The target is a lysozyme inhibitor LprI-like N-terminal domain-containing protein from Candidatus Competibacteraceae.

Target sequence: MPIKFMAALFTGLFVISHSVIAEECSSRSENSVSIMDCFSARYKAADQELNVIYSEAMKALSSDGKKKLKESQEAWLNYRDASLELITEVNRKTGSTGNFIIEDYRATLVKKRASELKYILSGPNAGPAEW

Starting nanobody, numbered sequentially along the chain: QVQLVESGGGLVQPGGSLRLSCAASGFDFDDYRMYWVRQPPGKGLEWVSGISLLSRSTIYADSVEGRFTIIRDNDKKMVYLQMTSLKTEDTAVYYCAKGTSITSDYDFDYEGQGTQVTVSS

Here is the predicted structure of the unmutated complex.
């Protein structure tokens, strides 16, 4: 688990414009630090979105539905961790470019999961609350 | 209010064993990955071990793998660290920590005072 402790991604930099950040991190040509901050902001936005979806679903789902959501989330977290280890391995010793690829992928995984859960939880038996 | 209360530390000889406990309250414990981290004397925090929501995955730092076992009990809201074959290098204050997000474990938080483990010959 060599990369999971990198707390540097919570630096406290505040991203004001969400739409600009979501579109083009690599088009910012200033320096590696500015580009990494952009990826960190994309990750945090995606993580916040996923957290809201999961929390709202846990309020609305039946007891059995909650249990199934926890199992699904457990499996997804394990999949994510393994996938991050793989992309880190295939990009070892590639400097800043490798770091950009890994961090872009991390944000993309979380964003895709959020979309996936929205789709799954749009079914008629997901509970009385809207998602 | 999130609370993580560590206990079970002590003084032990090299090769000895200890079991650390962490009592959790103030959050939906079952929805978070849990970790043990440690702070050796005069050093920064080191990650030690992590355990997934339902205990289906456990992960260890290379320096402790094969010697330490992380365990969680979701019914009792407890995390444990079973330590065996202790070495002087394991001397540290041990903290349990939770992920900062219920859907992601990118970062972690620790809140307690920790529990001191001292391994001396």
């Amino acid at each position: 688990m060599p990369i999971k402790f990198m707390a540097a991604l919570f630096t406290g930099l505040f991203v004001i414009s969400h739409s600009v950040i979501a579109e083009e991190c690599s088009s910012r040509s200033e320096n590696s630090v500015s580009i990494m901050d952009c990826f960190s902001a994309r990750y945090k936005a995606a993580d916040q979105e996923l957290n809201v979806i999961y929390s709202e679903a846990m309020k609305a789902l039946s007891s059995d539905g909650k249990k199934k959501l926890k199992e699904s989330q457990e499996a997804w977290l394990n999949y994510r961790d393994a996938s991050l280890e793989l992309i880190t391995e295939v990009n070892r010793k590639t400097g800043s470019t490798g770091n950009f690829i890994i961090e872009d992928y991390r944000a993309t995984l979380v964003k895709k999961r959020a979309s996936e859960l929205k789709y799954i939880l749009s079914g008629p038996n997901a509970g009385p609350a809207e998602w | 209010q999130v609370q993580l209360v560590e206990s079970g530390g002590g003084l032990v000889q090299p090769g000895g064993s200890l079991r650390l406990s962490c009592a959790a309250s103030g959050f939906d414990f079952d929805d978070y990955r849990m970790y043990w981290v440690r702070q050796p004397p005069g050093k920064g925090l080191e990650w030690v071990s992590g355990i997934s929501l339902l205990s289906r995955s456990t992960i260890y730092a290379d320096s402790v793998e094969g010697r330490f076992t992380i365990i969680r009990d979701n019914d009792k809201k407890m995390v444990y660290l079973q330590m065996t074959s202790l070495k002087t290098e394991d001397t540290a204050v041990y903290y349990c920590a939770k992920g900062t997000s219920i859907t992601s474990d990118y970062d972690f938080d620790y809140e307690g005072q920790g529990t001191q483990v001292t391994v001396s010959s």

All structures and effects on binding described here are computed predictions, not laboratory measurements.

The first round makes the binder change R56K. R56 forms a salt bridge with target E71 and rests against target E74, with which it shares a backbone hydrogen bond. R56K likely leaves predicted complex formation about the same, and the starting design remains the baseline, the best design so far. Lysine keeps the E74 contacts but loses the E71 bridge, and binder D105 loses its bridge to target R80, suggesting that neither pairing is essential.

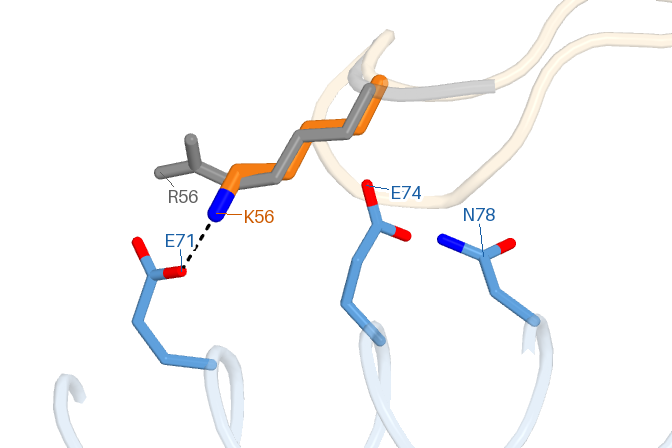
R56K near target E71, E74 and N78, with the old side chain in gray, the new one in orange and target residues in blue. Here and below, any dashes link polar atoms that lie close in one sampled model; the discussion ignores those that don't recur across predictions.

The second round combines R33Q, R56F and Y106F. Binder R33 hydrogen-bonds to target N78 and pairs with D81, close to the like charge of R80. Binder R56 contacts target E71 and E74, and binder Y106 lies against target R106. The combination is a predicted loss for binding and is dropped. The model cannot place this variant reliably. Removing arginines that face acidic residues may contribute, but no single change is isolated.

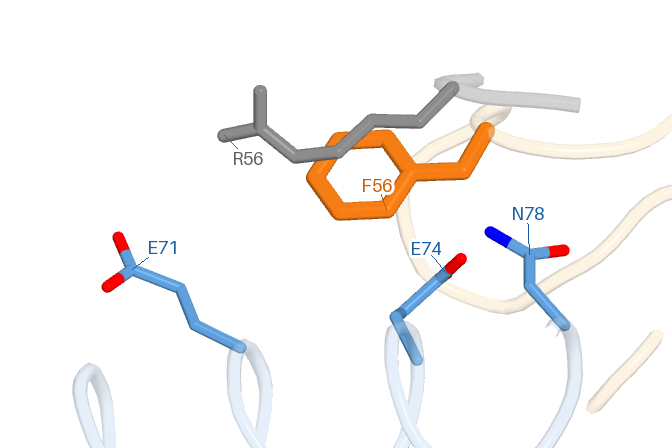
R56F beside target E71, E74 and N78.

The third round concerns S101H, at a serine that hydrogen-bonds to target D47. Modelled binding worsens, so serine stays. No dependable complex emerges, though the imidazole ring may be too bulky for a spot where a small hydroxyl meets the carboxylate.

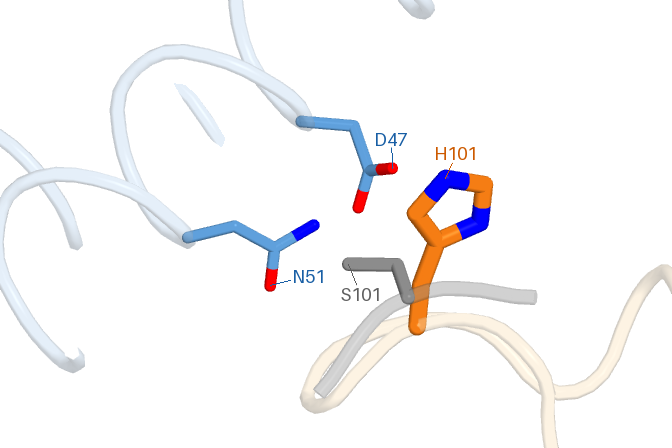
S101H with target D47 and N51.

The fourth round tries I102T. The isoleucine lies against target N51 and Y54 and makes a backbone hydrogen bond to N51. Following this change, the binder is expected to hold the target less tightly, and I102 is retained. The new contacts are uncertain. Threonine is similarly branched but smaller and more polar, so it probably covers the target tyrosine less well.

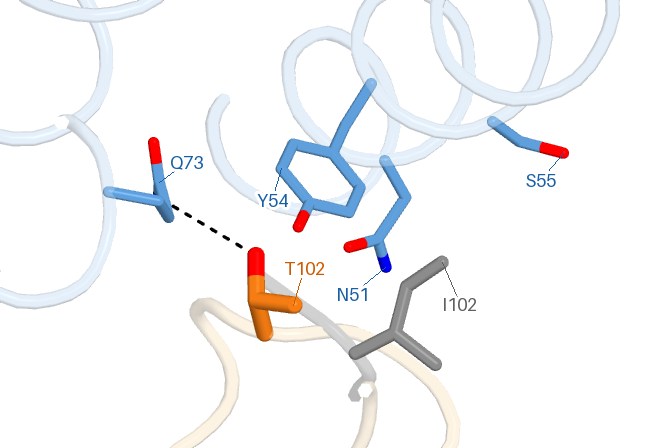
I102T among target N51, Y54, S55 and Q73.

The fifth round makes I102F, replacing the same isoleucine against target N51 and Y54. By prediction, I102F likely disfavors complex formation, and it is set aside. The binder's position is again unresolved. Hydrophobicity alone appears insufficient here, perhaps because a large, flat ring fits less well than a branched aliphatic chain.

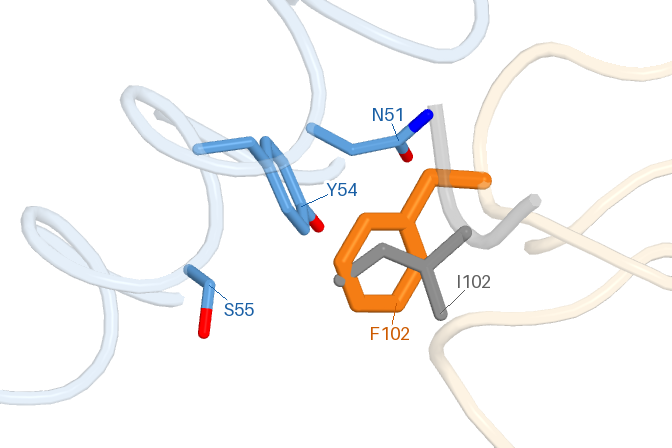
I102F near target N51, Y54 and S55.

The sixth round introduces L54Y. Binder L54 touches target E71 and E74, with a backbone hydrogen bond to the latter. L54Y is a computed loss for binding, and leucine stays. Tyrosine might crowd the glutamates, but the model offers no trustworthy arrangement in which to check this.

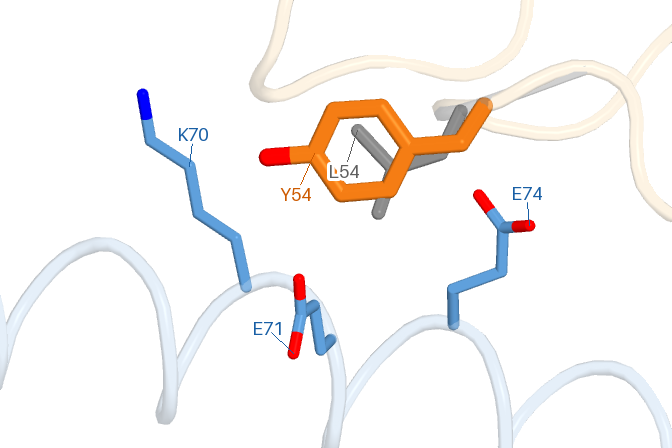
Binder L54Y beside target K70, E71 and E74.

The seventh round examines T103K, at a threonine that rests on target L50. Predicted binding worsens, leaving the baseline unchanged. The variant has no well-defined placement. A long, charged chain may be hard to accommodate beside the target leucine.

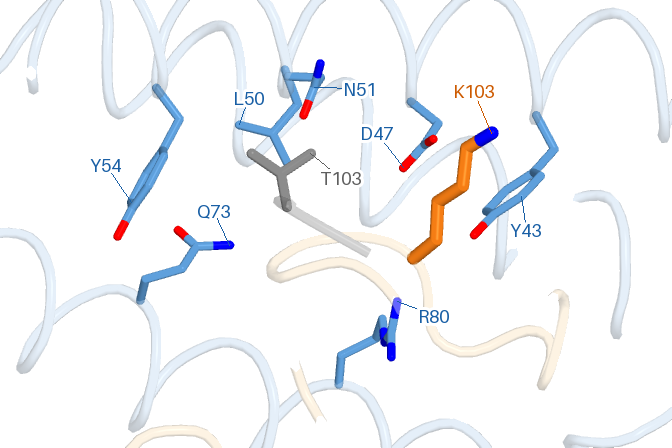
T103K laid onto the baseline pose, with target Y43, D47, L50, N51, Y54, Q73 and R80.

The eighth round makes D31S, at an aspartate that touches and hydrogen-bonds to target Y54. With this change, the binder is predicted to bind more tightly, and it becomes the baseline. Serine preserves both interactions, while new salt bridges join binder D28 to target K70 and binder D105 to target R106. A neutral hydroxyl seems sufficient for the tyrosine, and removing a charge near binder D28 and D30 may let that acidic loop settle better around the target lysine.

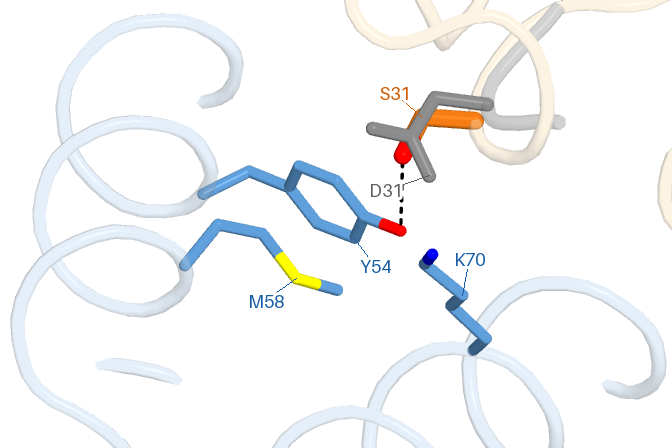
D31S with target Y54, M58 and K70.

The ninth round tries T103S. In the current baseline, T103 lies against target L50 and W76, hydrogen-bonds to D47 and has a backbone hydrogen bond to R80. In the model, T103S likely favors complex formation, and it is carried forward with D31S. Serine gives up L50, keeps the other contacts and adds a hydrogen bond to target N51. Binder S104 also gains a backbone hydrogen bond to target R80. Shedding the methyl group plausibly gives the loop room to align its polar groups.

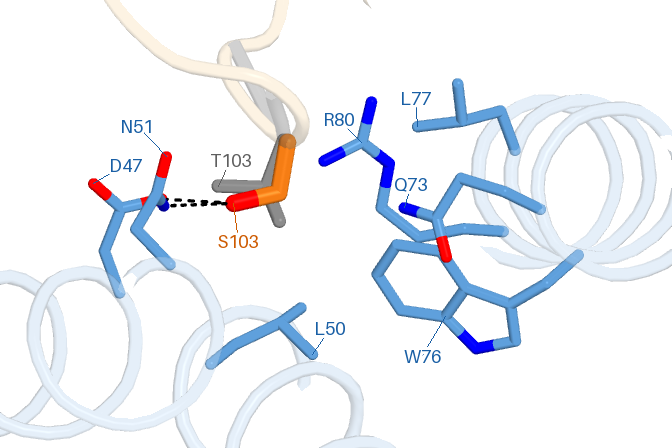
T103S among target D47, L50, N51, Q73, W76, L77 and R80.

The tenth round combines S31D, L54T and S55A. Binder S31 hydrogen-bonds to target Y54, binder L54 rests on target E71 and E74, and binder S55 only grazes E74. The set is a large predicted loss for binding and is discarded. Its contacts cannot be assigned with confidence. Undoing D31S probably costs something, and shortening the leucine may reduce packing, but their shares are unknown.

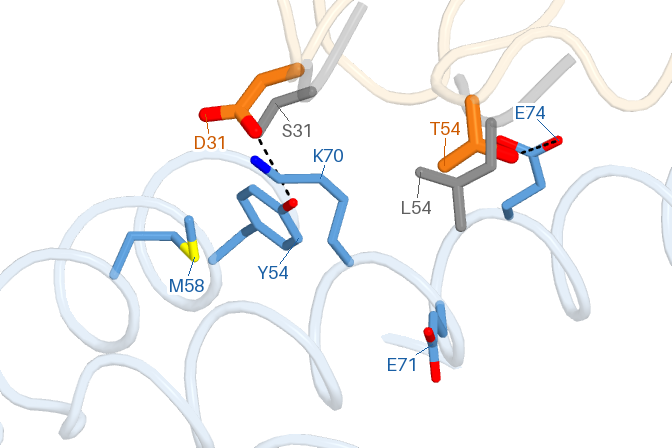
S31D and L54T with target Y54, M58, K70, E71 and E74.

The eleventh round concerns D28F, S31L and R33N. Binder D28 pairs with target K70, binder S31 hydrogen-bonds to target Y54, and binder R33 lies on target L77 while pairing with D81. Computed binding worsens sharply, and the baseline stands. No reliable geometry results. The replacements cannot supply the original salt bridges or the serine hydroxyl, which together may explain the decline.

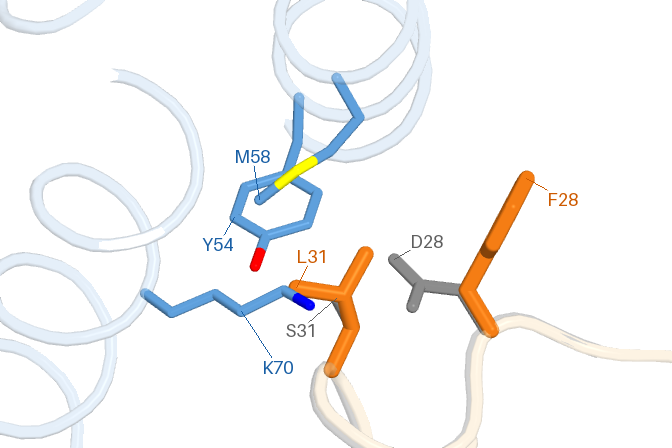
S31L and D28F laid onto the baseline pose, near target Y54, M58 and K70.

The twelfth round makes S31D, L53F and S103T. The binder's S31 engages target Y54, and its S103 engages target D47, N51, W76 and R80. Its L53 touches target Q73 and L77, with a backbone hydrogen bond to E74. Following these changes, the binder is expected to bind far less tightly, and none is kept.

Binder D31 now pairs with target K70 instead of contacting Y54, while binder D28 and D30 lose their hold on that lysine. Binder T103 trades target N51 for L50. Binder F53 adds packing against target E74, and binder R56 gains a salt bridge to it, apparently without compensating. Reversing both earlier gains is a plausible cause, so the effect of phenylalanine itself remains open.

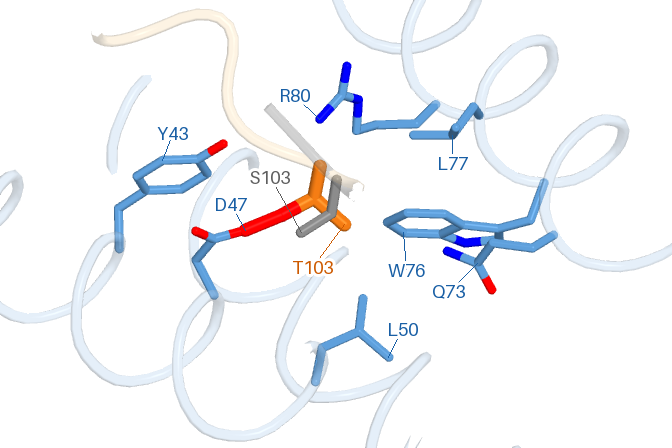
S103T among target Y43, D47, L50, Q73, W76, L77 and R80.

The thirteenth round combines L53N, T100R and Y106G. Binder L53 contacts target Q73, E74 and L77, whereas binder T100 and Y106 have no consistent partner in this baseline. Together the changes likely favor complex formation in the model, and all three enter the baseline.

Binder N53 hydrogen-bonds to the backbone of target K70 and lies against E74. Nearby, binder S52 gains packing against target E74, binder L54 reaches target K70, and binder S55 adds a backbone hydrogen bond to E74. The salt bridges from binder R56 to target E71 and from binder D105 to target R80 disappear, as does the contact of binder S103 with target W76. A closer fit of the loop around position 53 could explain the gain. Binder R100 and G106 make no lasting target contact, but they may act indirectly, so asparagine cannot take sole credit.

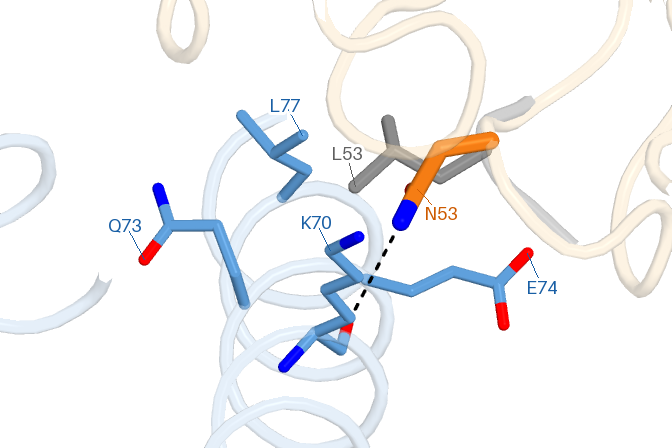
L53N beside target K70, Q73, E74 and L77.

The fourteenth round introduces L54Y, R56Y and I102G. Binder L54 spans target K70, E71 and E74, binder R56 forms a salt bridge with E74, and binder I102 nestles among target L50, N51, Y54 and Q73. The combination is a large computed loss for binding and is rejected. The model finds no convincing placement. L54Y is already unfavorable alone in an earlier baseline, and removing the arginine's charge and the whole isoleucine side chain probably adds to the cost.

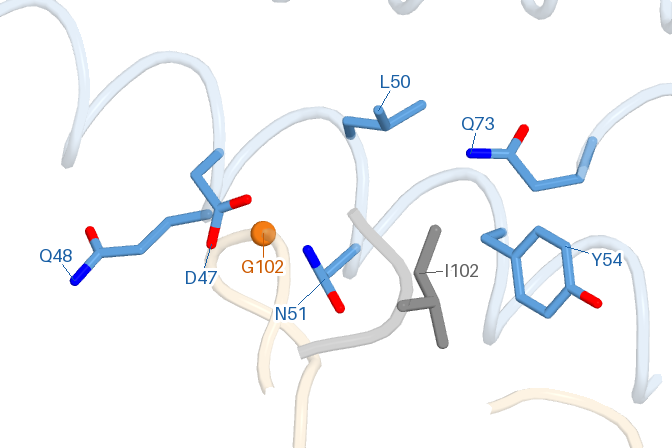
I102G laid onto the baseline pose, with target D47, Q48, L50, N51, Y54 and Q73.

The fifteenth round examines I102D alone, at the isoleucine covering target L50, N51, Y54 and Q73. Predicted binding worsens greatly, so I102 stays. The new contacts are unresolved, but burying a carboxylate against leucine and tyrosine is probably costly. Taken with the threonine and phenylalanine results, this suggests that the site selects for both shape and nonpolar character.

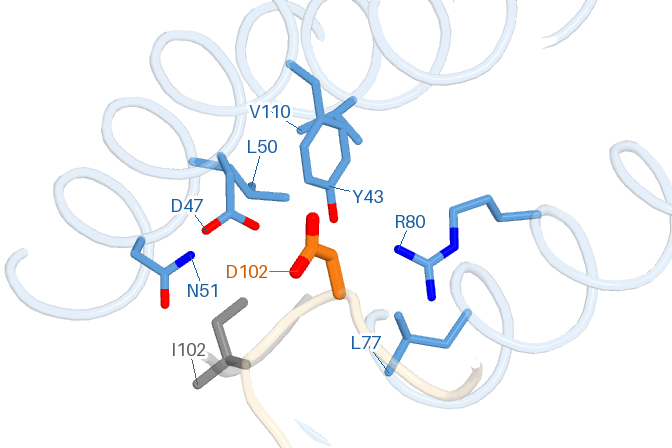
I102D laid onto the baseline pose, with target Y43, D47, L50, N51, L77, R80 and V110.

The sixteenth round tries S103E. The serine hydrogen-bonds to target D47 and N51 and has a backbone hydrogen bond to R80. After this change, the binder is predicted to bind less tightly, and serine is retained. Glutamate gains a salt bridge to target R80 and a hydrogen bond to Y43, and touches target Y43, D47, L50, W76 and V110. However, it brings its negative charge close to D47. Binder R33 and I102 also lose their packing against target L77 and N51, respectively, and binder N53 loses its bond to target K70. Repulsion and displacement seem to outweigh the added contacts.

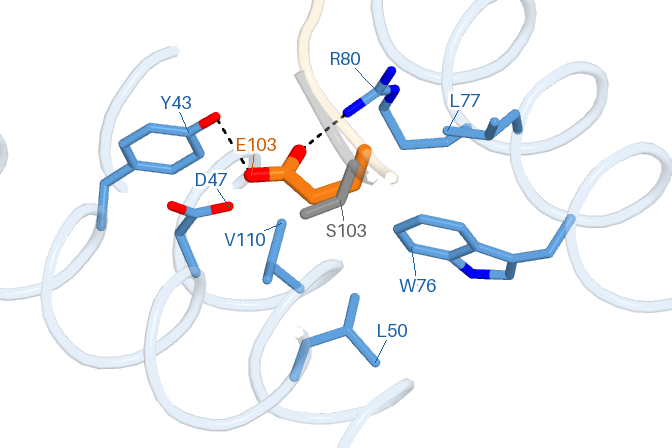
S103E among target Y43, D47, L50, W76, L77, R80 and V110.

The best design overall carries D31S, L53N, T100R, T103S and Y106G. Its predicted binding is far better than that of the start, and its modelled interface is moderately confident.

Final sequence: QVQLVESGGGLVQPGGSLRLSCAASGFDFDSYRMYWVRQPPGKGLEWVSGISNLSRSTIYADSVEGRFTIIRDNDKKMVYLQMTSLKTEDTAVYYCAKGRSISSDGDFDYEGQGTQVTVSS

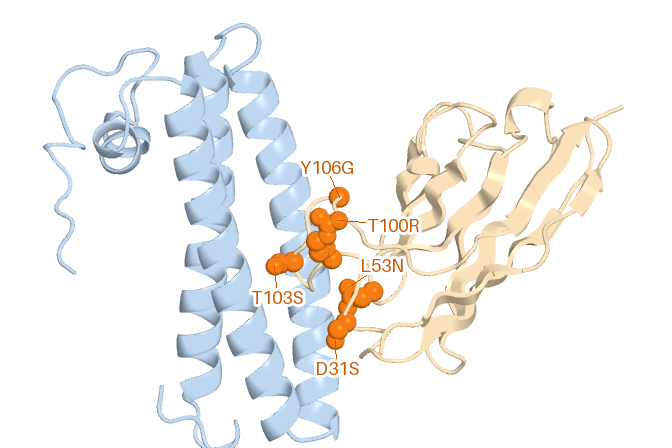
The whole final complex, with the target in pale blue, the binder in pale orange and side chains that differ from the start as orange spheres.

The predictions favor a binder that meets this helical surface with a branched aliphatic anchor flanked by small hydroxyl side chains. Binder I102 covers target L50, N51, Y54 and Q73, while binder S101 and S103 hydrogen-bond to target D47, with S103 also reaching N51. Target Y54 is well served by a small, neutral, polar residue at binder position 31, and target K70 by aspartates at binder positions 28 and 30. Binder residues 52 to 56 surround target E74, with leucine preferred to tyrosine at 54 and either arginine or lysine tolerated at 56. Binder R33 supplies a positive partner for target D81, although its value, like that of binder N53, R100 and G106, rests on combined changes.

The predictions disfavor polar, charged or aromatic replacements at binder position 102, histidine at 101, long charged chains at 103 and aspartate at 31. They reward small side chains that let neighboring residues engage over larger ones that gain local contacts at their neighbors' expense.